Scientist: The target is 5-hydroxyisourate hydrolase from Halalkalibacterium halodurans: MSGKVTTHVLDTSCGKPAAGVVVELWRIVEGGESELLTKAVTNQDGRLDKPLLTENKMARGVYELRFQVGDYFLRNGFVNQAYPFLHVIPVRFGLEDVNEHYHVPLLVAPGGYSTYRGS

The starting nanobody, numbered sequentially like the target, is: QLQLVESGGGLVQAGGSLRLSCTASGSTVLFGWFRQGPGKEREFVAYIISIDGNIYYADSVKGRFTISRDNAKNTLYLQMNSLKSEDTAVYYCAALTDRSGDIKFVWGKGTRVTVSS

Predicted structure:
């Protein structure tokens, strides 16, 4: 297997990479249960230092990224509410071809986000 | 690489209107406007996400500013109505580009908007 799962988090409220965002990758199984596979924190470029999933760990299935953006916004002083509007952003996606690169960027501000399958 | 060319800034009285424009030389993932007021951090004003066309406005400009674009000319517009003194800032056209997963903000040189009372 030559595929991988990666992300890139950009803070669109200020036009910068989002450093220090906790990102988790979960495997979703029948019955609605989920299994944490890996956990990482974005670096100064808003990227992860290594893929969330790569090579022989690639397997067909349903996965979910979980971006802990609420703590990021609170820690950086961008919001001051006890319950920020966005707290954890889930992005559920299918992994069909274990040899493909699944790049899932997150463009995020305190009031909204966008995601897509990146190039 | 990607180039952004803004125009339309100037001096205007409070309550007045201005229209900014920005032409991009290539494709974008996000295309929008940010501003930096005197002694303040840069903040977004409005942007369009290319993949779904969704538009986002900062709370401070909702109902007063309208973003739109002309895809044939690859040109973005910001119509600013009911301008207030706190809208005084340098306005930057900005875009996100995505080249094989290399996602970067690209910035114009900025255009000054001054709102006098």
């Amino acid at each position: 297997m030559s595929g991988k799962v990666t992300t890139h988090v950009l803070d669109t409220s200020c036009g910068k990479p989002a450093a220090g965002v906790v990102v988790e990758l979960w495997r979703i199984v029948e019955g609605g249960e989920s299994e944490l596979l890996t956990k990482a924190v974005t670096n100064q470029d808003g990227r992860l230092d290594k893929p969330l999933l790569t090579e022989n760990k690639m397997a067909r299935g349903v996965y979910e990224l979980r971006f802990q953006v609420g703590d990021y916004f609170l820690r950086n002083g961008f919001v001051n509410q006890a319950y920020p509007f966005l707290h954890v952003i889930p992005v559920r996606f299918g992994l069909e071809d274990v040899n493909e690169h699944y790049h899932v960027p997150l463009l995020v501000a305190p009031g909204g986000y966008s995601t897509y399958r990146g190039s | 690489q990607l180039q952004l060319v803004e125009s339309g800034g100037g001096l205007v009285q409070a309550g007045g209107s201005l229209r900014l424009s920005c032409t991009a030389s290539g494709s974008t993932v996000l295309f929008g406007w940010f501003r930096q007021g005197p002694g303040k951090e840069r903040e977004f004003v409005a942007y369009i996400i290319s993949i779904d066309g969704n538009i986002y406005y900062a709370d401070s400009v909702k109902g007063r500013f309208t973003i739109s674009r002309d895809n044939a000319k690859n040109t973005l517009y910001l119509q600013m109505n009911s301008l207030k003194s706190e809208d005084t800032a340098v306005y930057y056209c900005a875009a996100l580009t995505d080249r094989s997963g290399d996602i970067k903000f690209v910035w114009g040189k900025g255009t000054r908007v001054t709102v006098s009372s």

Colleague: All structures, and all gains or losses in binding, are computed rather than measured.

Scientist: What does Ile51Phe do in the binder's CDR2?

Colleague: It is predicted to bind slightly better and becomes the parent sequence. Isoleucine rests against target Tyr116, while the larger ring also reaches Thr115 in the same loop, which may explain the gain.

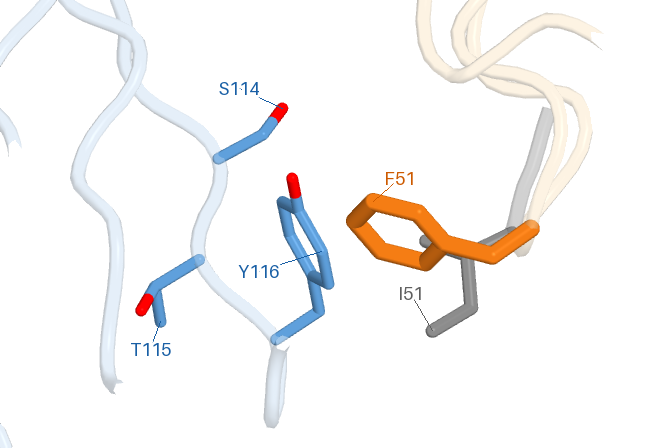
Ile51Phe is shown with the old side chain in gray, the new one in orange, and target Ser114, Thr115 and Tyr116 in blue. Throughout, dashed lines are the polar contacts of just the one model drawn; some don't hold up in repeat predictions, and the text doesn't count them.

Scientist: And Ile103Leu, in CDR3?

Colleague: The calculation favors it, so it is carried forward. Both isomers contact target His8, Leu10 and Pro105, but Leu103 adds a backbone hydrogen bond to His8, and binder Gly101 gains one to target His103. Moving the branch away from the main chain may let the loop settle more comfortably.

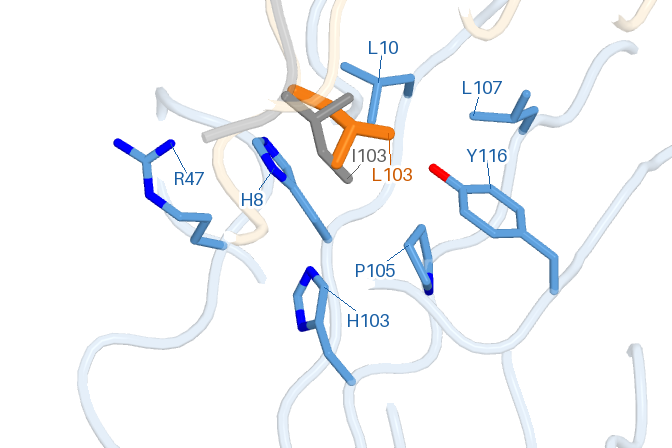
Ile103Leu is shown among target His8, Leu10, His103 and Pro105.

Scientist: What about Tyr47Met, at the edge of CDR2?

Colleague: That mutant is predicted to bind worse and is dropped. Methionine still touches target Thr12 but loses tyrosine's hydrogen bond to it. The backbone bond between binder Phe44 and target Ser13 also goes, suggesting that tyrosine helps hold this target loop.

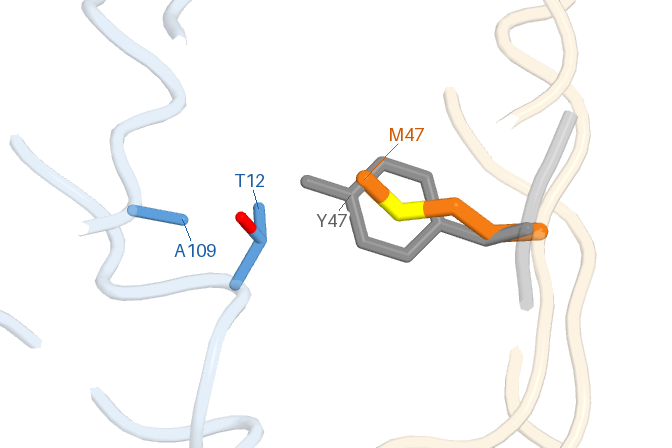
Tyr47Met is shown with target Thr12 and Ala109.

Scientist: How does Ile49Asn fare in CDR2?

Colleague: It underperforms badly in silico, so Ile49 stays. Packing against target Ser114 gives way to a hydrogen bond, which may not repay the cost of stripping water from an amide.

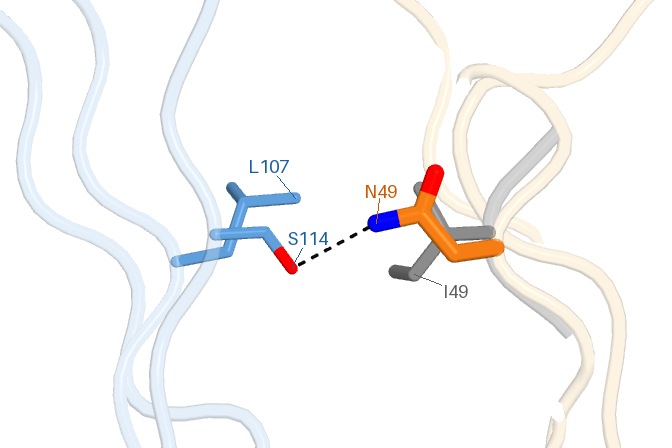
Ile49Asn is shown beside target Leu107 and Ser114.

Scientist: Suppose CDR3 takes Leu96Val/Asp98Val/Ser100Leu?

Colleague: This is predicted to be very damaging and is discarded. The shorter Val96 keeps target Leu10 but misses Leu107, and Val98 cannot replace aspartate's hydrogen bond to target Tyr116. Position 100 makes little contact either way. Both losses could matter, but their effects cannot be separated.

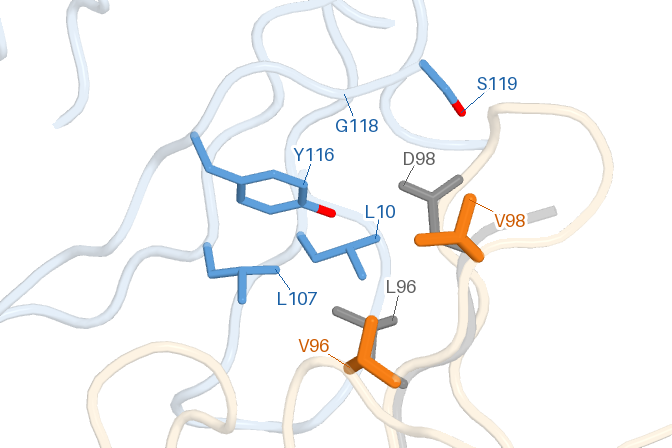
Leu96Val/Asp98Val is shown with target Leu10, Leu107 and Tyr116.

Scientist: What happens with Phe105Tyr, later in that loop?

Colleague: The calculation disfavors it, and phenylalanine remains. Tyrosine retains target Leu10, Gly15 and Lys16 and bonds to the backbone of Asp11, but loses Thr12. Accommodating the hydroxyl may pull the ring out of a snug fit.

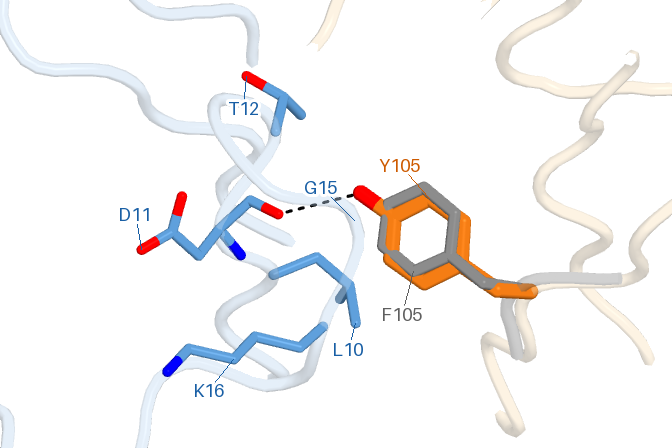
Phe105Tyr is shown among target Leu10, Asp11, Thr12, Gly15 and Lys16.

Scientist: And Val29Met/Phe51Gln/Asp98Tyr, spanning the three CDRs?

Colleague: It is predicted to bind far worse, leaving the parent sequence unchanged. Met29 and Gln51 still meet target Tyr116, though the Thr115 contact goes. Tyr98 trades the bond to Tyr116 for contact with target Gly118 and a bond to the Ser119 backbone. Binder Gly101 and Leu103 lose their backbone bonds, so a poorly seated CDR3 may contribute.

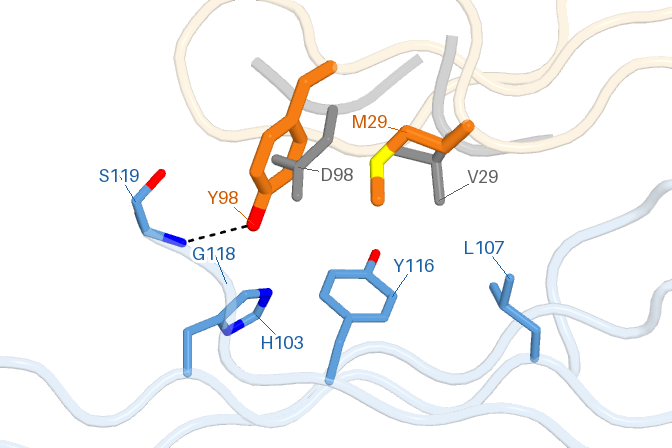
Val29Met/Asp98Tyr is shown with target Tyr116, Gly118 and Ser119.

Scientist: What does Leu30Gln do in CDR1?

Colleague: It is strongly disfavored by the calculation and is not kept. Either residue touches target Thr12, but with glutamine, binder Phe105 loses Thr12, Ile49 loses target Ser114, and Phe44 loses its bond to target Ser13. Leucine may provide hydrophobic support for the surrounding interface.

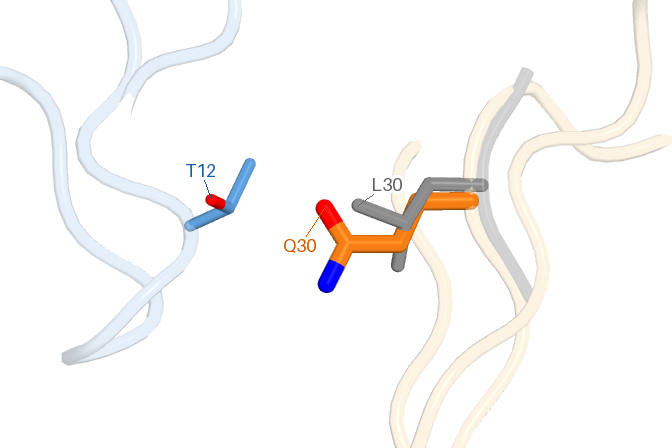
Leu30Gln is shown next to target Thr12.

Scientist: How about Thr97Val/Ser100Asp/Gly101Asn in CDR3?

Colleague: This mutant slightly outperforms the parent sequence in silico and replaces it. Asn101 preserves glycine's backbone bond to target His103, nestles against His103, Gly118 and Ser119, and hydrogen bonds to the Ser119 backbone. Neither Val97 nor Asp100 engages the target consistently. The hold on the target's C-terminus is a plausible explanation, although no mutant isolates it.

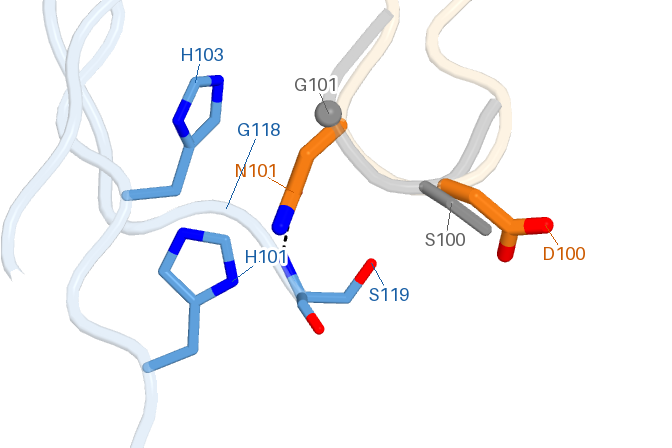
Ser100Asp/Gly101Asn is shown with target His103, Gly118 and Ser119.

Scientist: What comes of Tyr47His/Asp98Val/Asn101Ser?

Colleague: The combination is predicted to be highly damaging and is set aside. His47 only grazes target Thr12, Val98 gives up target Tyr116, and Ser101 merely brushes target His103. Each position loses its hydrogen bonding, and binder Phe44 separates from target Ser13, so the harm may be spread widely.

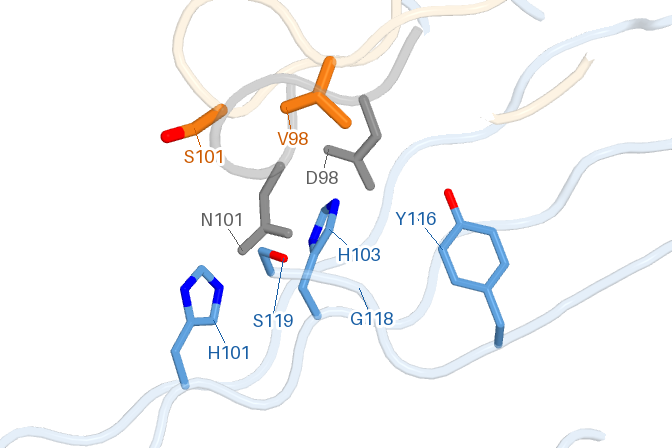
Asp98Val/Asn101Ser is shown with target His103, Tyr116, Gly118 and Ser119.

Scientist: What if CDR2 reverts through Phe51Ile?

Colleague: It is predicted to be tolerated, with about the same binding, and the parent sequence keeps Phe51. Isoleucine holds target Tyr116 but not Thr115, and binder Leu103 loses its packing against target His8. The ring's extra reach seems to matter little in this background.

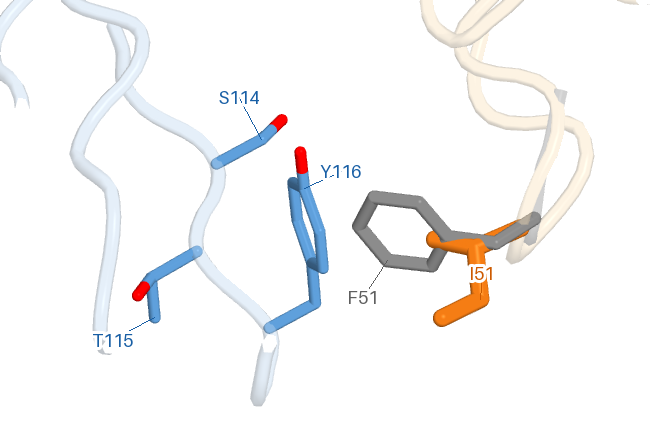
Phe51Ile is shown beside target Ser114, Thr115 and Tyr116.

Scientist: And Val29Met/Leu96Trp/Phe105Gln?

Colleague: It underperforms by a wide margin in silico and is dropped. Met29 keeps target Tyr116, but Trp96 loses target Leu107, and Gln105 retains only a faint touch on target Gly15 where phenylalanine packs broadly. The whole binder shifts, perhaps because bulk is added in one place and removed in another.

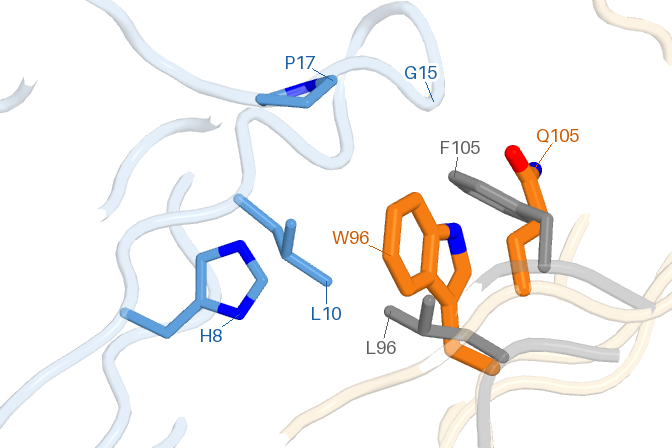
Leu96Trp/Phe105Gln is shown near target Leu10 and Gly15, with the old binder laid onto the new pose.

Scientist: How does Ile49Asn/Tyr56Ala/Asp102Glu compare?

Colleague: It is predicted to bind much worse, so the parent sequence stands. Asn49 again swaps packing for a bond to target Ser114, Ala56 gives up marginal contacts, and Glu102 preserves the salt bridge to target Arg47. Binder Phe44 and Tyr47 also lose their hydrogen bonds. Ile49Asn is a likely contributor, given its earlier result alone.

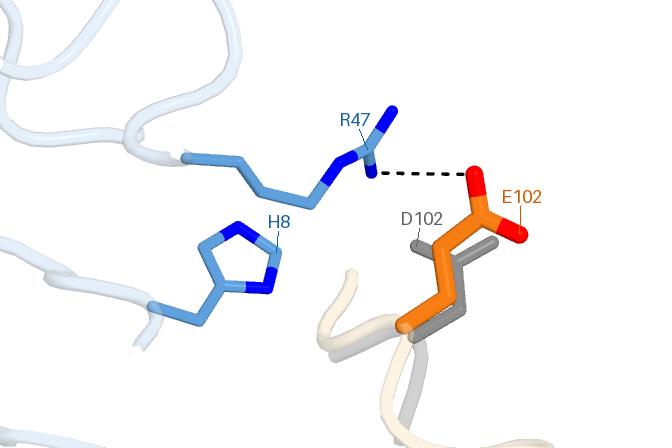
Asp102Glu is shown with target His8 and Arg47.

Scientist: What about Val29Trp/Ile49Tyr/Leu103Thr?

Colleague: The calculation heavily disfavors it, and it is not adopted. Both aromatics keep the earlier contacts and add target Leu107. Thr103 retains its backbone bond and gains a bond to target Tyr116, but stops packing against His8 and Pro105. Binder Phe51 loses Tyr116, and Asp98 redirects its hydrogen bond to target Ser119. Crowding or lost hydrophobic packing could outweigh the additions.

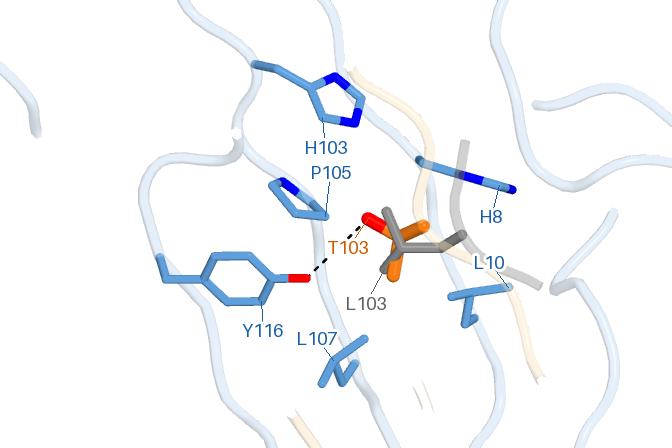
Leu103Thr is shown among target His8, Leu10, Pro105 and Tyr116.

Scientist: Which design is best overall?

Colleague: The one carrying Ile51Phe/Thr97Val/Ser100Asp/Gly101Asn/Ile103Leu, which has a confidently modelled interface and is predicted to bind far better than the start: QLQLVESGGGLVQAGGSLRLSCTASGSTVLFGWFRQGPGKEREFVAYIISFDGNIYYADSVKGRFTISRDNAKNTLYLQMNSLKSEDTAVYYCAALVDRDNDLKFVWGKGTRVTVSS

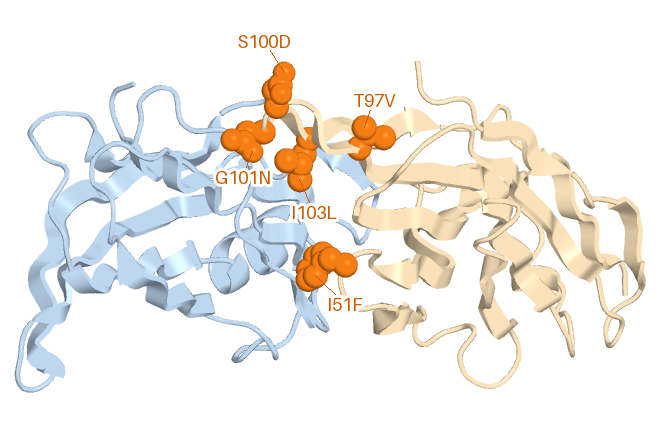
The final complex shows the target in pale blue, the binder in pale orange, and side chains that differ from the start as orange spheres.

Scientist: So what does this target want from a binder?

Colleague: The predictions favor well-fitted hydrophobic side chains around target Leu10, namely binder Leu96, Leu103 and Phe105. Along the target's Thr12 to Gly15 stretch, they favor a nonpolar Leu30 and a hydrogen-bonding Tyr47 on the binder, with further contacts from its unvaried Phe34, Phe44 and Trp107. Against target Ser114 to Tyr116, they prefer isoleucine to asparagine at binder position 49 and accept phenylalanine or isoleucine at 51.

The favored design also pairs binder Asp98 with target Tyr116, Asn101 with the target's C-terminus, and Asp102 with target Arg47, though evidence for these comes only from combined mutations. The predictions argue against making packing positions polar, or giving up a close fit for a new side-chain hydrogen bond.